Q: The target is the CheB-type methylesterase domain of protein-glutamate methylesterase/protein-glutamine glutaminase 1 from Xanthomonas axonopodis pv. citri.

Target sequence: FRTTDRLIAIGASAGGTEALRVVLEHMPADAPAVVMTQHLPASFSTAFAERLNRHSAMSVREATDGEAILPGHAYLPPGGQHLRIIRDGARWRCRIDDGPPVNRHKPAVDVLFRSVAANAGPNAVGAILTGMGDDGARGLLEMLQAGAPTLVQDEASSVVWGMPGAAYKLGAAQEVVPLDRVAERLLA

Starting minibinder: SPIIDAYLDRIASSPKEAELAAKRREEYEKQKGESLEEELIFLDFFAGEVEDVEAEEAAEAAQ

Predicted starting complex, target first:
Amino acid sequence: FRTTDRLIAIGASAGGTEALRVVLEHMPADAPAVVMTQHLPASFSTAFAERLNRHSAMSVREATDGEAILPGHAYLPPGGQHLRIIRDGARWRCRIDDGPPVNRHKPAVDVLFRSVAANAGPNAVGAILTGMGDDGARGLLEMLQAGAPTLVQDEASSVVWGMPGAAYKLGAAQEVVPLDRVAERLLA
Amino acid sequence: SPIIDAYLDRIASSPKEAELAAKRREEYEKQKGESLEEELIFLDFFAGEVEDVEAEEAAEAAQ
Repeated sequence: FRTTDRLIAIGASAGGTEALRVVLEHMPADAPAVVMTQHLPASFSTAFAERLNRHSAMSVREATDGEAILPGHAYLPPGGQHLRIIRDGARWRCRIDDGPPVNRHKPAVDVLFRSVAANAGPNAVGAILTGMGDDGARGLLEMLQAGAPTLVQDEASSVVWGMPGAAYKLGAAQEVVPLDRVAERLLA
Repeated sequence: SPIIDAYLDRIASSPKEAELAAKRREEYEKQKGESLEEELIFLDFFAGEVEDVEAEEAAEAAQ
């Protein structure tokens, strides 16, 4: 008896606004739901969501608290807040979290990924793209340990192979993937 | 940031780009951190917006 859909979780930092644009541009309109955290100044979040939406067949938007997570939709946190997911019966919902910075970031990738590991388990797939630092590496490991496939962007296509490199060294990444193949591997 | 200022000064190739640069500079200064990470995020984001403006202008010129 199948009980849940697939969920894609993506984290990024330096170089990530272009990397996420590339990944979402390759997604079909009926792709599994995407939840993502990009390290980004609060004032840029609306413009970033609008830009991704223009470049994607998916409906990309800033999440609202309690919103159902639906296939064909991609969600990012509004205005410098954390994004988490929660379970509501057989459905996932967005939770907007105005808590303190994590790993010196708000939004933080680990906040999203830990919630995905806890609430989606093997029904998720996780990716860390280009970025400076190590935010998301521990959360991606938790996703892997919960049964989710995981990948990181390769060094050659990364602006900064910090966050994906940290996840790789931690053993959190099952695949290392060039940027132009990330969407394909997430859908596989 | 000297890096951001130098980049914005180099890209005044159209009125739309100049207007966008001024808007984003003001927004960045209000949210300004001094970290290299924040500078790289800003530059990556703004370069993408400039690409969109240039593509839109090229499409209009082809009409």

A: All structures and binding effects here are computed rather than measured, and may be mistaken.

Q: In the binder's second helix, Q31 rests against the target's P41. What does Q31S do?

A: It is predicted to be tolerated, with essentially no change. The shorter serine only grazes P41, which suggests that this contact contributes little. The starting sequence remains the working design.

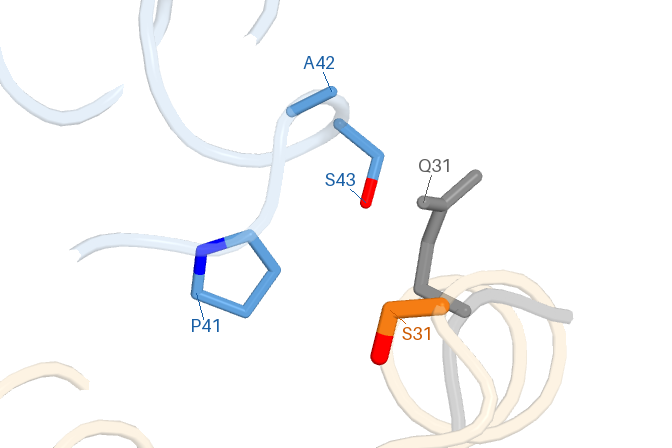
Q31S beside the target's P41, A42 and S43, with the old side chain gray, the new one orange and target residues blue. Each close-up shows one of several predicted models, with close polar atoms joined by dashes; only those that persist from model to model count as bonds in the text.

Q: The binder's E37, in the third helix, hydrogen-bonds to the target's S13 and H39 and lies against M132. What about E37Y?

A: Predicted affinity decreases, so glutamate stays. Tyrosine keeps those interactions and also reaches the target's H105. However, the binder's L36 leaves M132, and its D44 loses contact with G15 and a hydrogen bond to the T17 backbone. The bulky ring may fit only at its neighbors' expense.

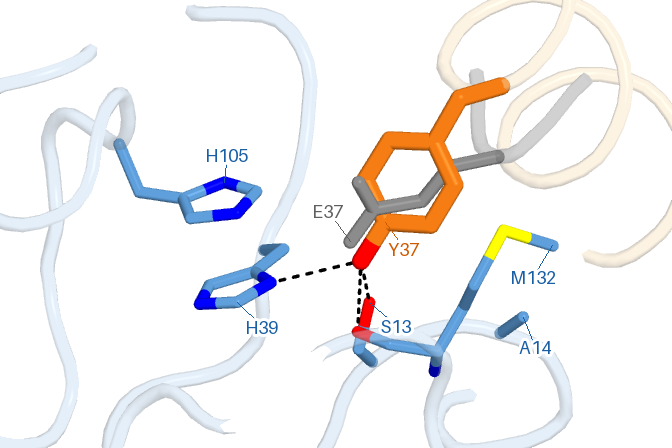
E37Y with the target's S13, A14, H39, H105 and M132.

Q: Further along that helix, D52 touches the target's R51 and H55, forms salt bridges with R51 and R54, and hydrogen-bonds to H55. How does D52E fare?

A: The predicted effect is neutral, and the working design keeps aspartate. Glutamate makes the same interactions, while the target's R51 trades a hydrogen bond with the binder's G48 backbone for one with the backbone of F45, which it now also touches. This basic patch seems to accept an acid of either length.

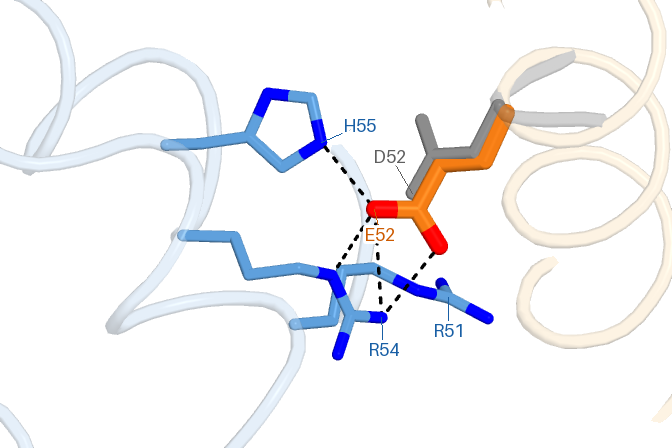
D52E with the target's R51, R54 and H55.

Q: The binder's L36, also in the third helix, leans on the target's M132. What happens with L36I?

A: Predicted affinity is about the same, and leucine is retained. Isoleucine branches nearer the backbone and only brushes M132, so a close fit here is probably not essential.

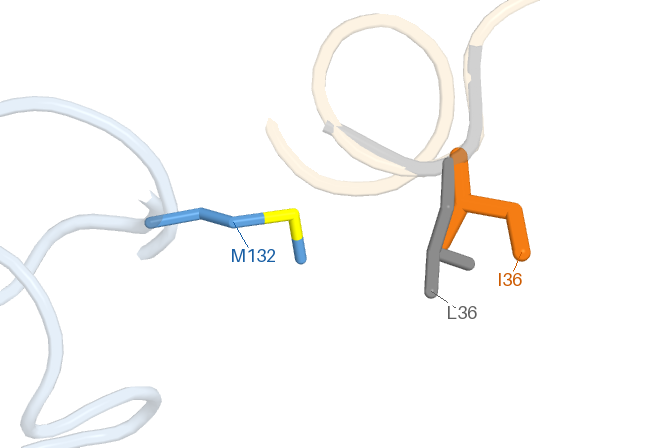
L36I next to the target's M132.

Q: In the binder's second helix, R24 lies against the target's F44. What is the effect of R24S?

A: It is expected to reduce affinity and is not adopted. Serine makes no lasting contact with the target. Arginine's long side chain probably gives the aromatic ring some cover that such a short residue cannot.

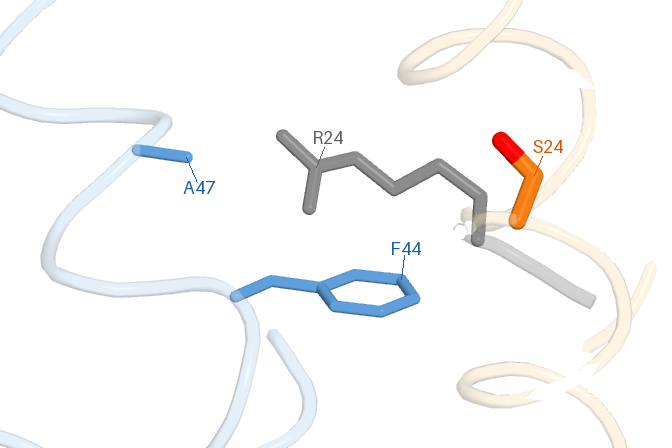
R24S with the target's F44 and A47.

Q: The binder's E51, in the third helix, sits near a like charge, the target's E18. What comes of reversing its charge with E51K?

A: The replacement is predicted to be tolerated, with no clear gain, so E51 stays. Lysine does form a salt bridge with E18. One possible explanation is that water screens the charges, and another is that the target's nearby R51 offsets the benefit.

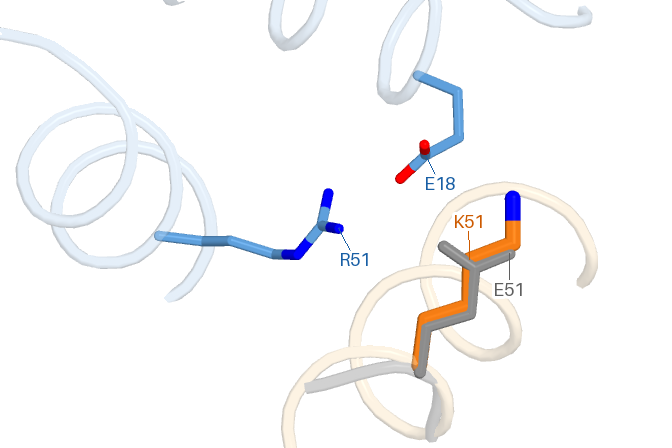
E51K with the target's E18 and R51.

Q: E38, in the binder's third helix, has no persistent contact with the target. What does E38I do?

A: It is predicted to be advantageous, and this variant becomes the working design. Isoleucine makes no persistent contact either, so the contacts do not explain the gain. Removing a charge from this acidic stretch might help the binder hold its shape, but that is conjecture.

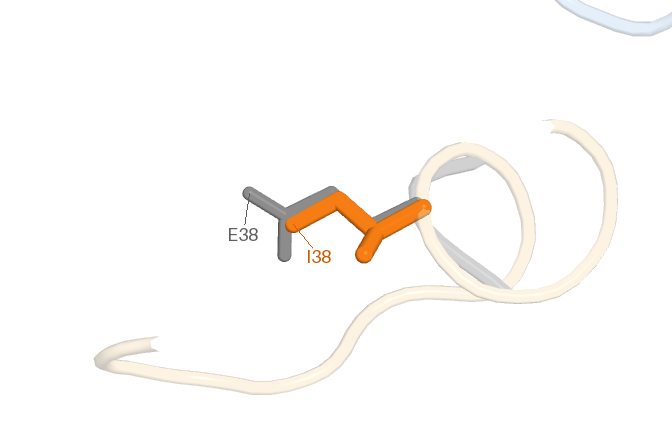
E38I, with no target residue near enough to be drawn.

Q: With I38 in place, the binder's I41, a turn further along, nestles against the target's S13, H39 and L40. How does I41L compare?

A: Predicted affinity decreases sharply, and isoleucine is kept. Leucine still meets S13 and H39 but misses L40, and the binder's F45 loses its backbone hydrogen bond to the target's T17. The two side chains are equal in size and similarly nonpolar, so this site appears sensitive to where the branch falls.

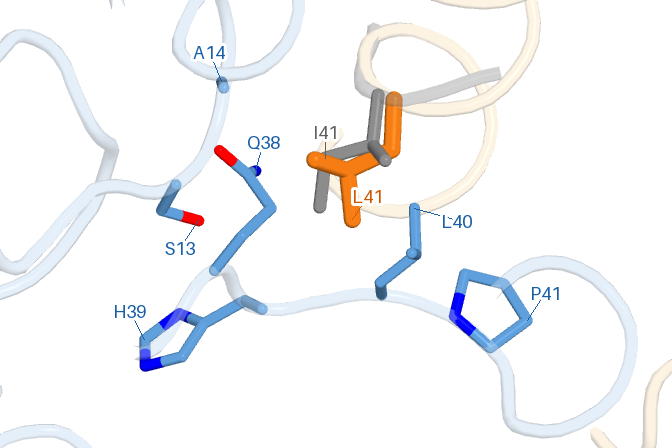
I41L among the target's S13, A14, Q38, H39, L40 and P41.

Q: The binder's F45, on the same face of that helix, contacts the target's T17, F44, A47 and F48, and its backbone hydrogen-bonds to T17. What about F45H?

A: It is predicted to be severely damaging. Histidine preserves the hydrogen bond and the contacts with F44 and F48, but no longer fits against T17 or A47, and the binder's I41 leaves the target's S13. A smaller, more polar ring probably fills this largely hydrophobic pocket poorly.

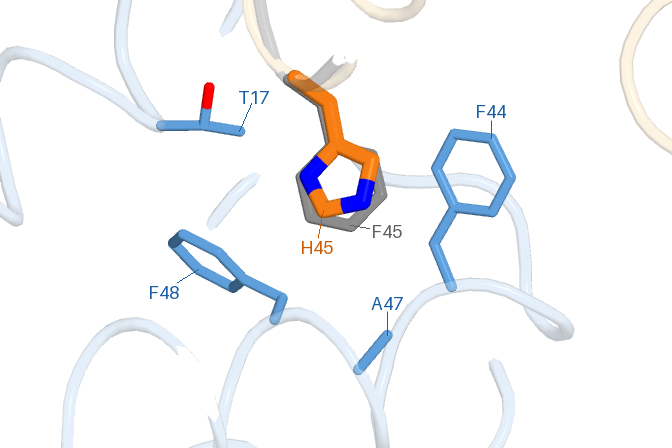
F45H with the target's T17, F44, A47 and F48.

Q: And F45T, which puts a short, branched side chain in place of that same ring?

A: The predicted effect is strongly negative. Threonine touches only the target's F44, and the backbone hydrogen bond to T17 is gone. It likely leaves much of the pocket empty.

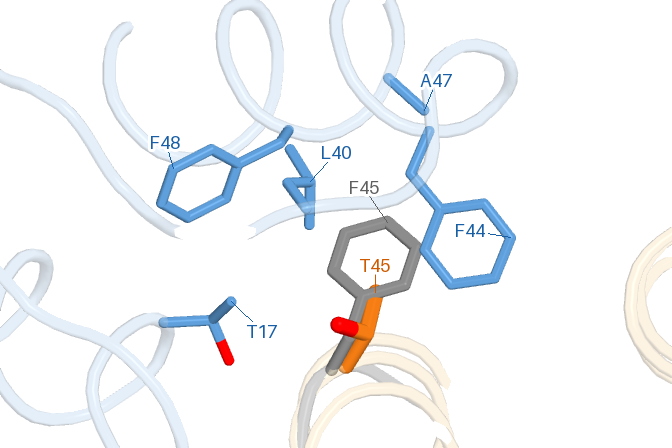
F45T with the target's T17, L40, F44, A47 and F48.

Q: What if an amide takes the ring's place, as in F45N?

A: This is also expected to reduce affinity greatly, so F45 stays. Asparagine keeps the backbone hydrogen bond and touches the target's T17 and F44, but not A47 or F48. Since histidine and asparagine both retain that bond, the common deficit seems to be the loss of a large nonpolar surface.

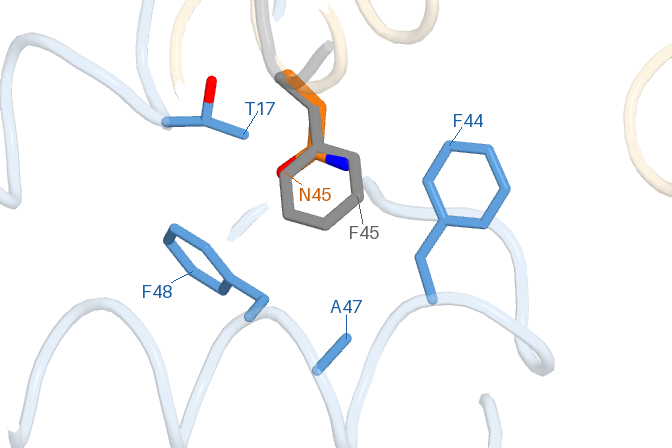
F45N with the target's T17, F44, A47 and F48.

Q: G48, in the binder's third helix, hydrogen-bonds through its backbone to the target's R51. What does G48D do?

A: It is predicted to diminish binding drastically, and glycine is retained. The variant cannot be placed reliably on the target, so its contacts are unknown. The helix may pass too close to leave room for a side chain, or the new acid may be repelled by the target's E18.

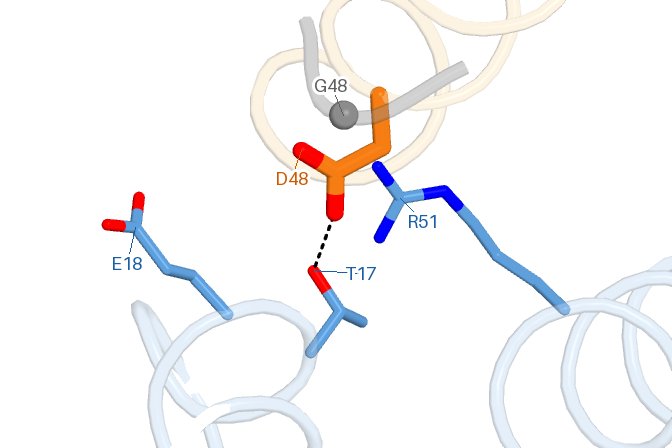
G48D near the target's T17, E18 and R51.

Q: Back at the binder's E37, with its hydrogen bonds to the target's S13 and H39 and its contact with M132, how does E37L fare?

A: The predicted effect is negative. Leucine lies against the target's A14 and M132 but cannot make the hydrogen bonds, and the binder's I41 loses touch with S13. The new nonpolar contact apparently does not make up for those losses.

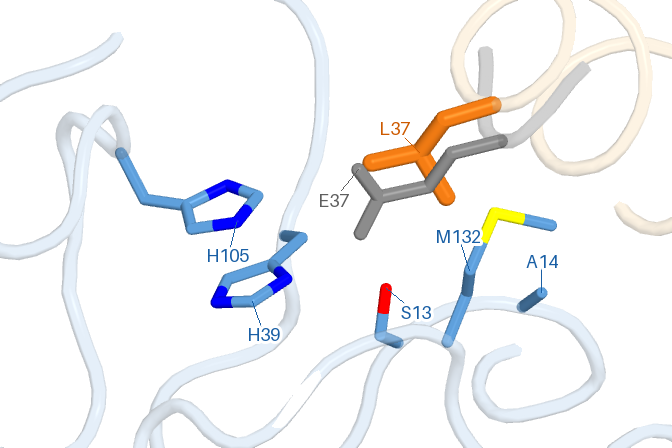
E37L with the target's S13, A14, H39, H105 and M132.

Q: What about exchanging that same glutamate for phenylalanine, E37F?

A: Predicted affinity decreases steeply, and E37 stays. No dependable binding arrangement emerges, so there are no contacts to interpret. Phenylalanine may combine the drawbacks of the other replacements here, being bulky like tyrosine and, like leucine, unable to form the hydrogen bonds.

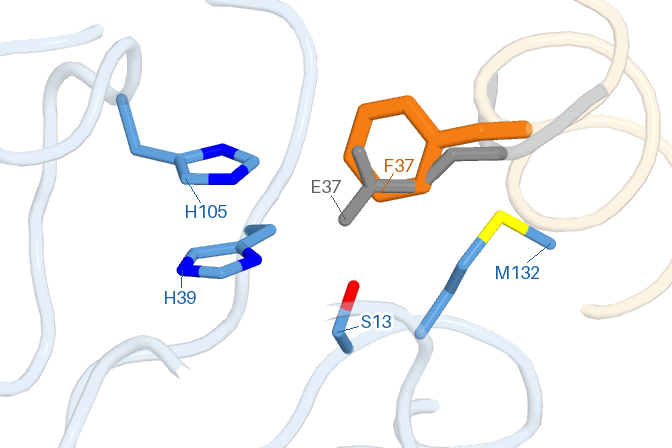
E37F with the target's S13, H39, H105 and M132.

Q: In the working design, the binder's R24 only skims the target's F44 and A47. What happens with R24W?

A: It is predicted to boost binding greatly, and it joins E38I in the working design. Tryptophan settles against both F44 and A47. The binder's I38 and F42 now reach the target's P41, and its F46 reaches F44, although I41 gives up S13 and F45 gives up A47. The broad ring probably completes a hydrophobic cluster around the target's F44, which would also fit the predicted loss with serine.

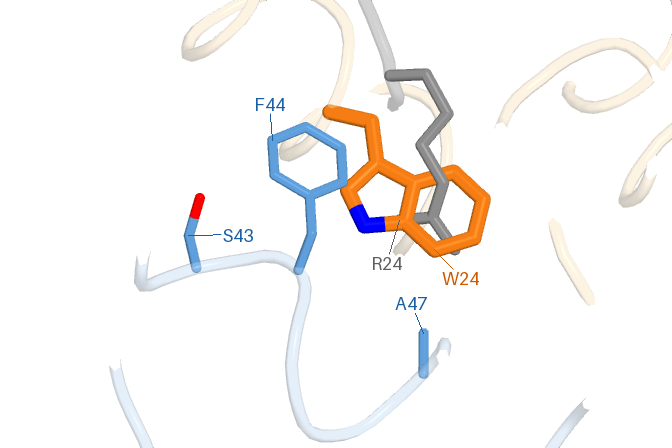
R24W with the target's S43, F44 and A47.

Q: Y7, in the binder's first helix, makes no sustained contact with the target. What is the effect of Y7R?

A: It is predicted to be tolerated, leaving affinity about level, and is not carried forward. Arginine does not engage the target either, which is probably why so different a side chain matters so little.

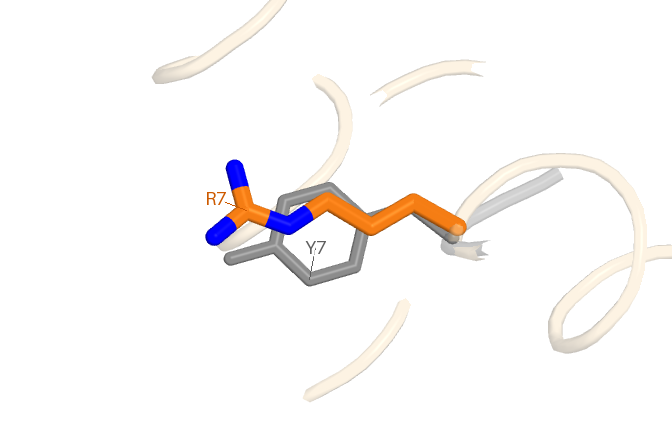
Y7R, with no target residue close enough to be shown.

Q: A55, in the binder's third helix, likewise has no lasting contact with the target. What about A55K?

A: The predicted effect is strongly negative, so alanine stays. Lysine makes no lasting contact itself, yet the interface shifts. The binder's W24, F42 and F46 lose their contacts with the target's A47, P41 and F44, respectively, while its E27 gains a hydrogen bond to S43 and its F45 regains A47. The hydrophobic cluster seems to loosen, though the contacts do not show how lysine causes this.

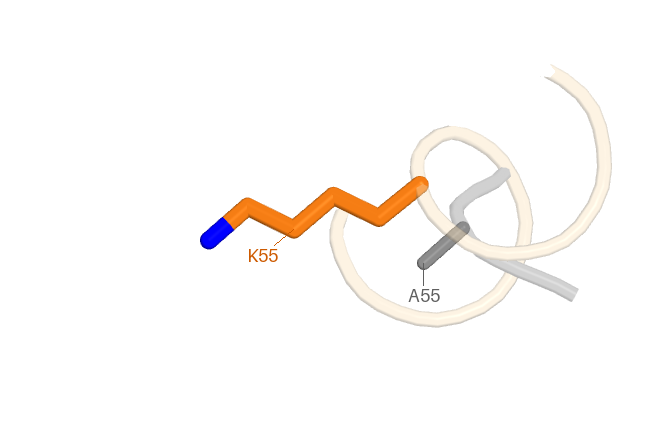
A55K, with no target residue within drawing range.

Q: Which design comes out best overall?

A: The one carrying R24W+E38I. Its predicted affinity is far higher than that of the starting design, and its interface is modelled with confidence.

Final sequence: SPIIDAYLDRIASSPKEAELAAKWREEYEKQKGESLEIELIFLDFFAGEVEDVEAEEAAEAAQ

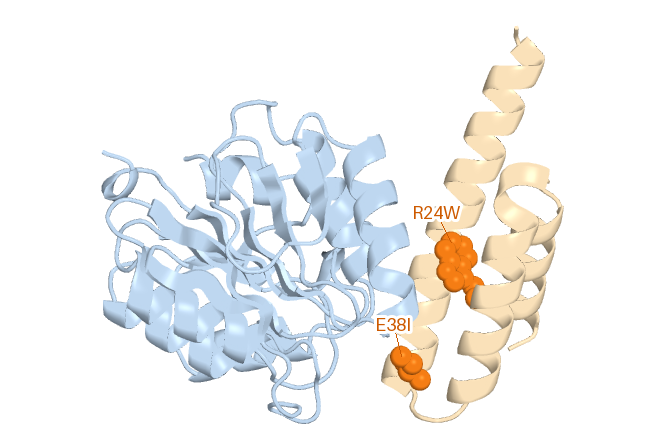
The whole final complex, with the target pale blue, the binder pale orange and the side chains changed by R24W+E38I as orange spheres.

Q: What does this target want from a binder?

A: The predictions favor large nonpolar side chains around the target's F44. In the binder, that means phenylalanine at 45, reaching T17 and F48 as well, and tryptophan at 24, also covering A47, with F42 and F46 alongside. Isoleucine is favored over leucine at 41, by the target's H39, and over glutamate at 38, where it meets P41 once W24 is present.

Around this core, they favor glutamate at binder position 37 for the target's S13 and H39, and glycine at 48. Either acid at 52 suits the target's R51, R54 and H55. The binder's D44 hydrogen-bonds to the target's T17 and the E18 backbone, and its E49 pairs with R54, though neither position is varied. Binder positions 7, 31, 36 and 51 accept the replacements tried without gaining from them.

The predictions argue against smaller or polar residues at binder position 45, a short side chain at 24, aromatic residues or leucine at 37, and aspartate at 48. They also disfavor lysine at 55, even though that position makes no direct contact with the target.